The target is a glutaredoxin domain-containing protein from unclassified Caudoviricetes.

Target sequence: MGHENVSFTIIRGTFECKFCDKAASLLEQKGVPFETIKLGMADLVMKQAELKHPTVPMIMHGARFIGGSTELEAYLN

Starting minibinder: SALREVIASASPEDRESVYDFLKKLGLSEETVRNIMAGRAGKLPASISVEALVRLIRAFLRLMRAFEGNNPEEMKRDFKEFKRALEEFRRSQ

This is the structural model for those sequences.
């Protein structure tokens, strides 16, 4: 119910990323809205520093940083 | 010099990313151009060349970890990048 009005955001780089693809598939399977933001390397690294997260993807639910694909999987259970 | 060496170690494409990164740190266009040219002697006195070289090297390693799609390398290289960034900011 609350999830329908708050979109997920997958923040990733432009390079191939299997965990980014996994995150997108998981959200598709749950039927929740999401968007993907592909950042250049400088922006990606600055976002990592901001969120203190060492890997891609970096996933937001609205304004909330929930983590990477592992955290998303737990969050959606 | 160590600055010239670290810049020379990067491909032309990687140098574009280094340029963008330095700009996002808030460094002036003139400073960034001197960094990319390896002109350590033309940098403001407030900039520690040693800390700058460490930061650029850490950034390049982190880029390679992303391109290699290796989470353990990403974690390791991000840790060093954070340390280098903190030291660079503290040194100013």
């Amino acid at each position: 119910m609350g999830h329908e009005n708050v979109s997920f955001t997958i923040i990733r780089g432009t390079f191939e990323c299997k965990f980014c693809d996994k995150a997108a598939s998981l959200l598709e399977q749950k039927g929740v809205p999401f968007e993907t933001i592909k950042l250049g390397m400088a922006d990606l690294v600055m976002k990592q520093a901001e969120l203190k997260h060492p890997t891609v993807p970096m996933i937001m639910h609205g304004a909330r940083f929930i983590g990477g694909s592992t955290e998303l999987e737990a969050y959606l259970n | 010099s160590a600055l010239r060496e670290v810049i020379a170690s990067a491909s032309p494409e990687d140098r574009e990313s280094v340029y963008d990164f330095l700009k996002k740190l808030g460094l002036s266009e003139e400073t960034v151009r001197n960094i990319m040219a390896g002109r350590a002697g033309k940098l403001p006195a407030s900039i520690s060349v040693e800390a700058l070289v460490r930061l650029i090297r850490a950034f390049l390693r982190l880029m390679r970890a992303f391109e290699g799609n290796n989470p353990e390398e990403m974690k390791r290289d991000f840790k060093e990048f954070k340390r280098a960034l903190e030291e660079f900011r503290r040194s100013q």

The structures and binding effects described here, however plausible, are computed rather than measured.

The first step is D20W+K24Y, in binder helix 2. D20 grazes target A42, while K24 lies against target A42, D43 and M46 and forms a salt bridge with D43. The pair yields a binder predicted to grip far less firmly than the starting design, which remains the running best. W20 stays peripheral, Y24 trades the salt bridge for a hydrogen bond, and binder L25 loses target M46. Giving up the charge pair may contribute.

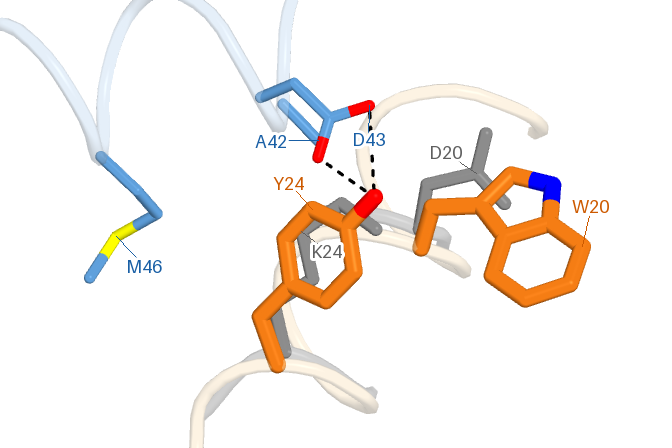
D20W+K24Y near target A42, D43 and M46, with old side chains gray, new ones orange and target residues blue. In every panel, a dashed line is a polar contact in that particular model; a bond that most other predictions lack is treated as absent in the text.

Next, M74F replaces a helix 5 methionine that touches target T55. The predicted result is a large loss of binding relative to the running best. The ring cannot be placed reliably, so contacts offer no explanation.

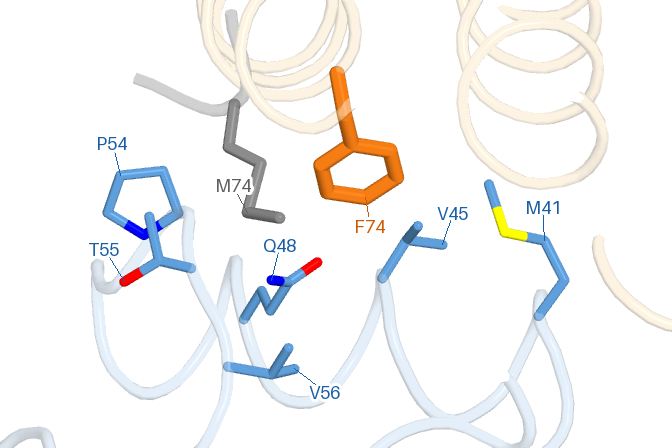
M74F amid target Q48, P54, T55 and V56.

D20E+F66Y changes the peripheral aspartate and helix 4's F66, which nestles among target F15, M41, L44, Q48 and V56. Here is the call: predicted binding is sharply down. E20 still only skims target A42, while Y66 gains target V45 and a hydrogen bond to Q48 but loses V56. A hydroxyl may suit this largely nonpolar pocket poorly.

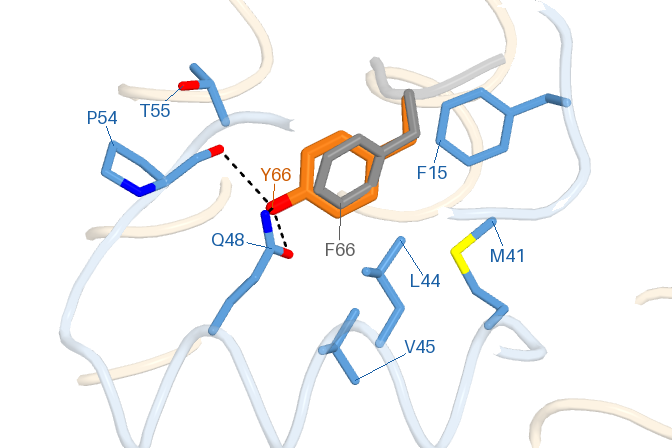
F66Y among target F15, M41, L44, V45 and Q48.

F66R alone puts a charge in place of that pocket phenylalanine. The short version: much worse binding is expected. R66 keeps target F15, M41 and L44 and hydrogen-bonds to Q48, but misses V56. The bond probably cannot repay the cost of stripping water from a charged group.

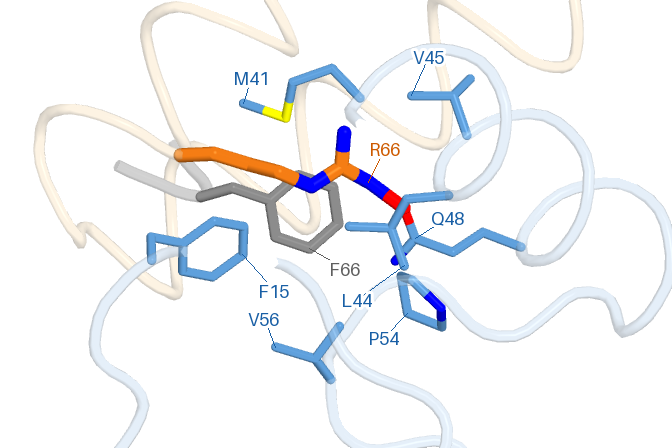
F66R with target F15, M41, L44, Q48 and V56.

A45E+F66Q alters binder A45, a loop residue without lasting target contact, and the same pocket ring. The pair is a large predicted loss for binding. E45 remains unengaged. Q66 hydrogen-bonds to target Q48 but gives up L44 and V56, and binder K75 loses target T55. A polar amide seems a poor filler for this pocket.

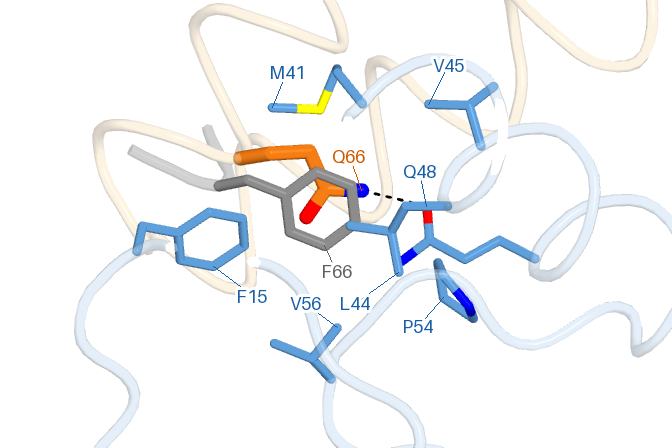
F66Q beside target F15, M41, L44, Q48 and V56.

In L62Y+K75E, the helix 4 leucine starts against target V45, and the helix 5 lysine against target P54 and T55. What the pair does is greatly reduce predicted binding. Y62 keeps V45 and hydrogen-bonds to target Q48 and the P54 backbone, while E75 disengages. Either tyrosine's bulk or the lost lysine contacts could be responsible.

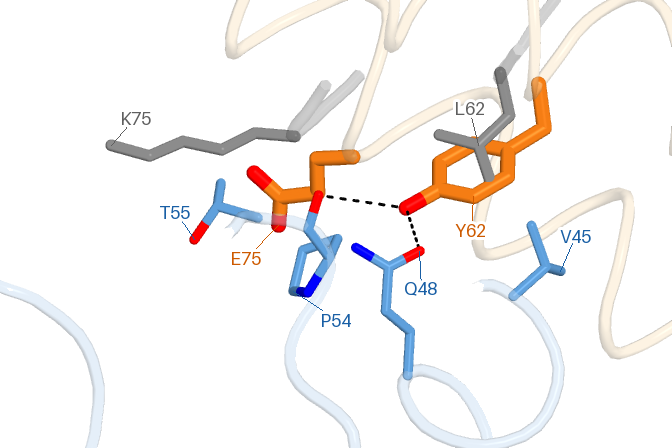
L62Y+K75E with target V45, Q48, P54 and T55.

K75Y changes only that lysine over target P54 and T55. It yields a binder expected to hold the target less firmly than the running best. Y75 retains only P54, and binder L25 loses target M46. A rigid ring may follow this target loop less well than a flexible chain.

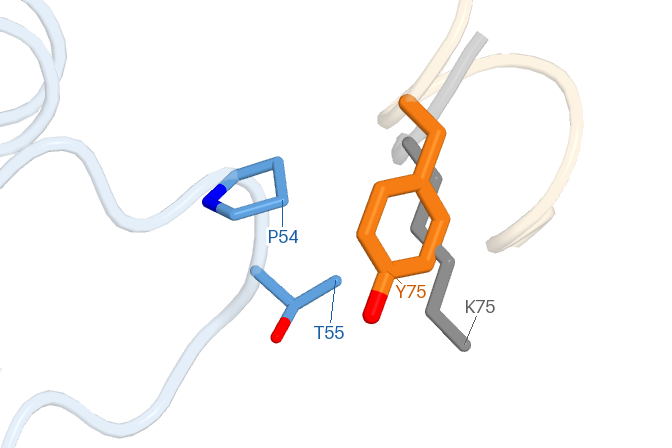
K75Y next to target P54 and T55.

F78L shrinks a helix 5 residue that spans target Q48, A49, K52, H53 and P54. Modelled binding shows a large loss relative to the running best. L78 no longer reaches K52 or H53. Among other shifts, binder F66 loses target V56, and binder K82 approaches the like-charged target K52. The broad ring appears necessary to cover this junction of helix and loop.

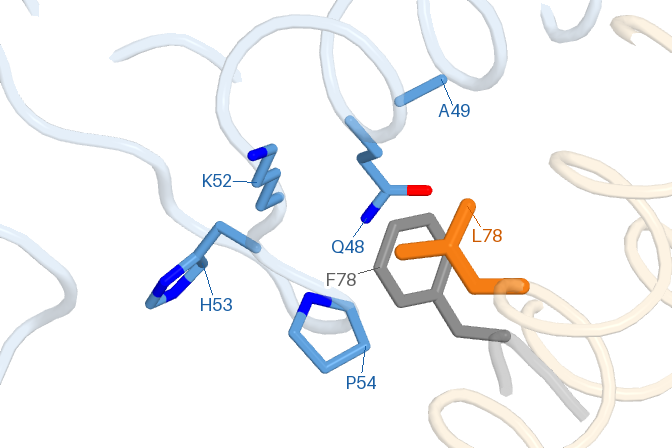
F78L against target Q48, A49, K52, H53 and P54.

N69F+F78V replaces the same ring along with binder loop residue N69, which brushes target E16, C17 and K18. The computed call is that binding is far down. Neither new side chain has a dependable position, so the cause is unclear, although the result fits a need for size at position 78.

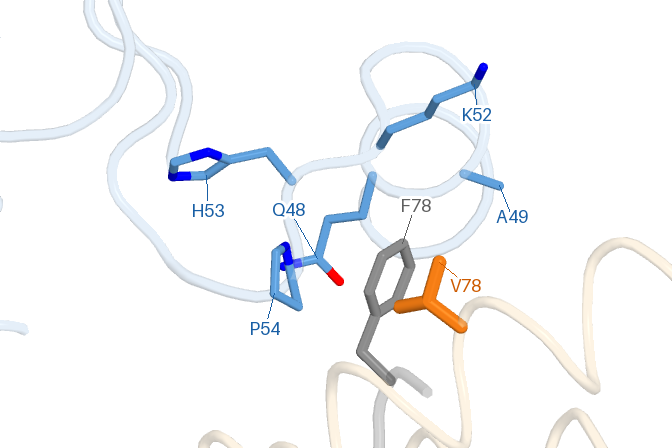
F78V with target Q48, A49, K52, H53 and P54.

F66I+M74K exchanges the pocket phenylalanine and the methionine on target T55. In short, the prediction is worse binding. I66 reaches only target F15 and M41, K74 makes no stable contact, and binder K75 leaves target P54 and T55. Thinner packing at either site could explain this.

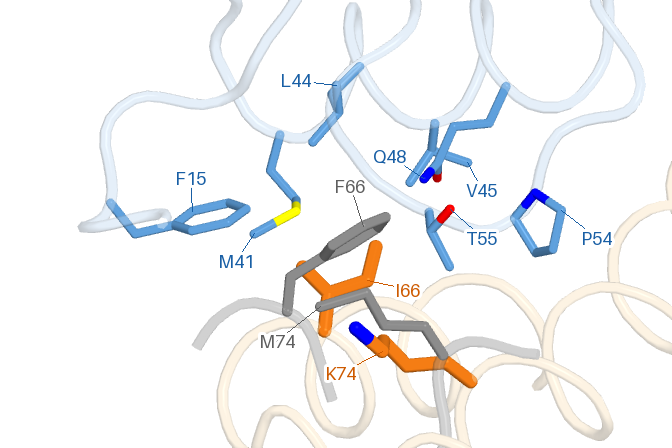
F66I+M74K near target F15, M41, P54 and T55.

F21L+N69Q involves helix 2's F21, resting on target M46, and the loosely engaged loop asparagine. The pair is roughly binding-neutral in the prediction and is not kept. L21 preserves the M46 contact, binder L85 joins it, and Q69 hydrogen-bonds to the target K18 backbone. A smaller hydrophobe may suffice at position 21, unless the substitutions offset each other.

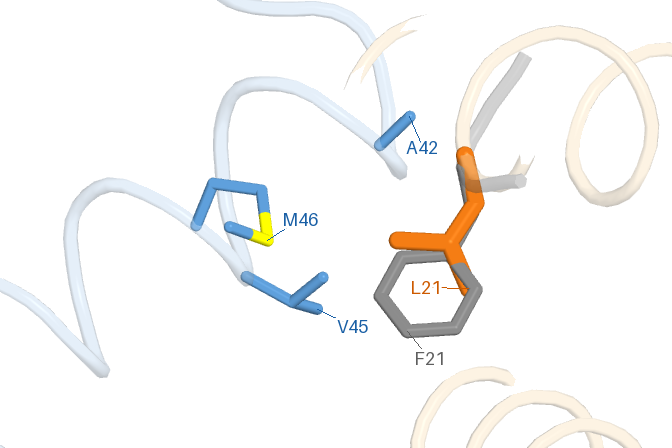
F21L beside target A42, V45 and M46.

F66R+N69Q again replaces the pocket ring, now with the asparagine near target E16. Its effect is to cut predicted binding severely. R66 hydrogen-bonds to target Q48 and Q69 to the target E16 backbone. However, binder F21 shifts from target M46 to V45, and binder L25 and L62 lose their contacts. Arginine is the likely cause, given its result alone.

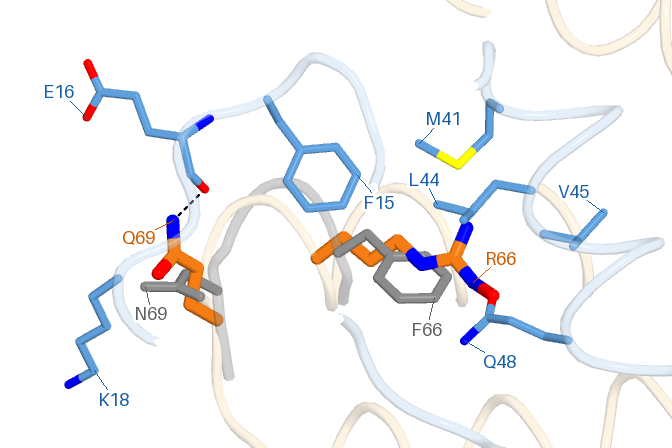
F66R+N69Q among target F15, E16, M41, L44 and Q48.

F66Y by itself adds a hydroxyl to the ring lying between target F15, Q48 and V56. The resulting binder is predicted to grip far less firmly than the running best, still the starting design. Y66 again bonds to Q48 and loses V56, and binder L25 leaves target M46. Tyrosine thus does harm without D20E, perhaps because accommodating the hydroxyl displaces the ring.

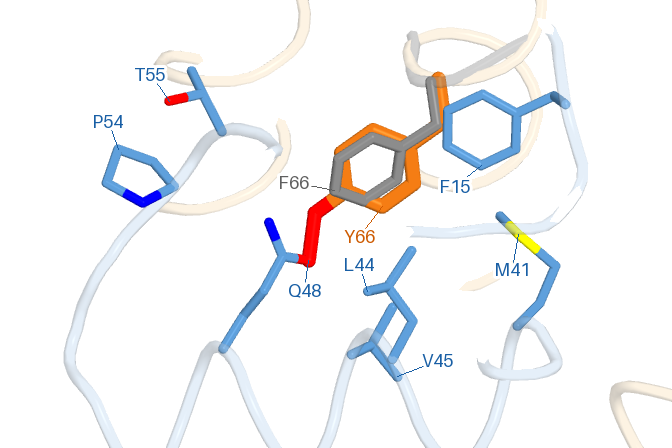
F66Y with target F15, M41, L44 and Q48.

K75R+K82M changes two helix 5 lysines: K75 lies on target P54 and T55, while K82 has no regular partner. The computed result is a binding gain, and this variant becomes the running best. R75 keeps both loop contacts, and M82 meets target A49. Added nonpolar contact and less positive charge near target K52 may help, though neither substitution is tested alone.

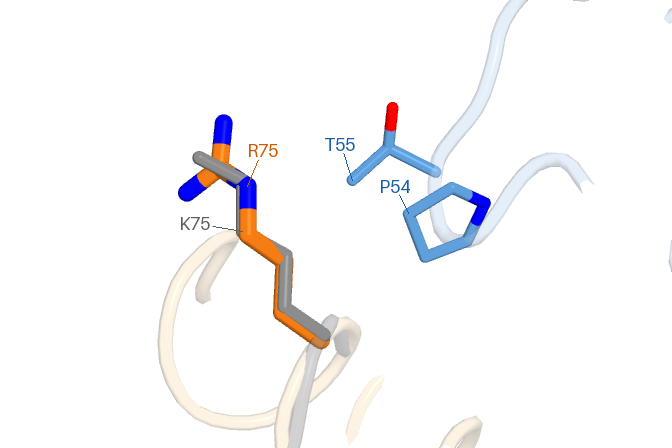
K75R alongside target P54 and T55.

On this background, N69K+M74Y replaces the asparagine skimming target E16 to K18 and the methionine against target T55. Here the call is that predicted binding is down. K69 disengages, while Y74 meets target P54 and hydrogen-bonds to Q48. Binder M82 gains target K52, but binder K24 loses target A42 and M46, and binder F66 loses target L44. The bulkier residue at 74 may unsettle the wider fit.

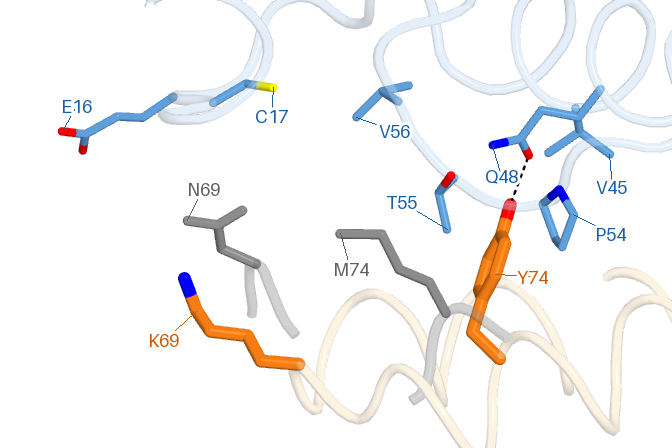
N69K+M74Y near target E16, C17, Q48, P54 and T55.

F59V+M82Y alters helix 4's F59, which covers target A42 and V45, and the methionine on target A49. The short version: little change in binding is expected, and the running best stands. V59 keeps only V45, which binder F21 now also touches, while Y82 spans target A49 and K52. Lost and added contacts may balance.

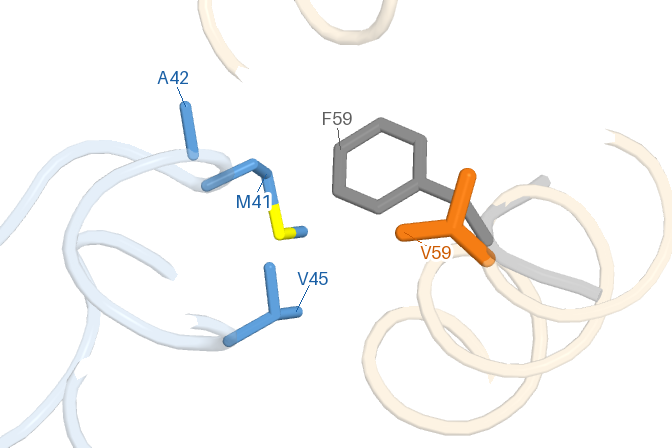
F59V beside target M41, A42 and V45.

F66L puts leucine in place of the ring touching target F15, M41, L44, Q48 and V56. It is a predicted gain for binding and is kept. L66 holds F15, Q48 and V56, while binder E67 now meets target F15 and M41, and binder P71 reaches target F19. Of the replacements tried here, only leucine retains V56, and its smaller size may let neighboring residues settle closer.

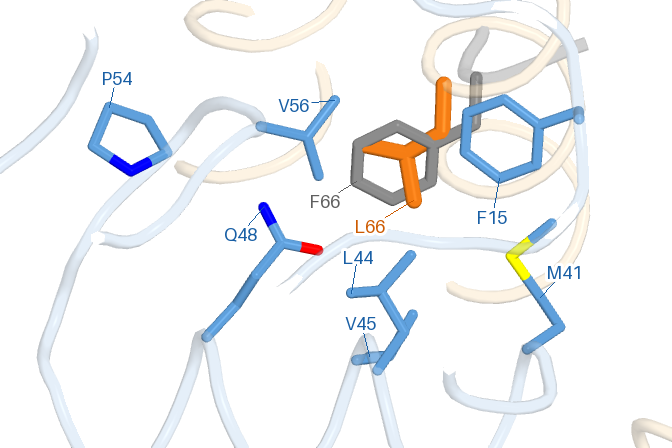
F66L among target F15, M41, Q48 and V56.

The overall best design carries F66L+K75R+K82M and is predicted to bind far better than the start, with a confidently modelled interface.

Final sequence: SALREVIASASPEDRESVYDFLKKLGLSEETVRNIMAGRAGKLPASISVEALVRLIRAFLRLMRALEGNNPEEMRRDFKEFMRALEEFRRSQ

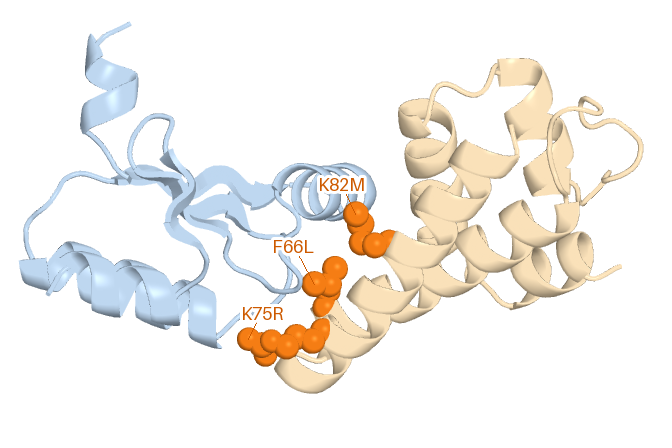
The final complex, with the target pale blue, the binder pale orange and the F66L+K75R+K82M side chains as orange spheres.

For this target, the predictions favor a mostly nonpolar interface built around binder positions 66 and 78. Position 66 wants a hydrophobe that reaches target F15, Q48 and V56, with leucine the best tried. Position 78 favors a broad phenylalanine ring across target Q48, A49 and K52 to P54. Nearby, the favored set is methionine at 74, a long, positive side chain at 75 over target P54 and T55, and an uncharged residue such as methionine at 82 against target A49. Binder hydrophobes at 21, 25, 59, 62, 63 and 81 cover the target helix bearing M41, V45 and M46, while binder K24 pairs with target D43.

The predictions disfavor polar or charged residues at 66, smaller ones at 78, and aromatic rings at 74 or 75. They also discourage trading nonpolar fit for a hydrogen bond to target Q48, since every variant that forms one is predicted to bind worse.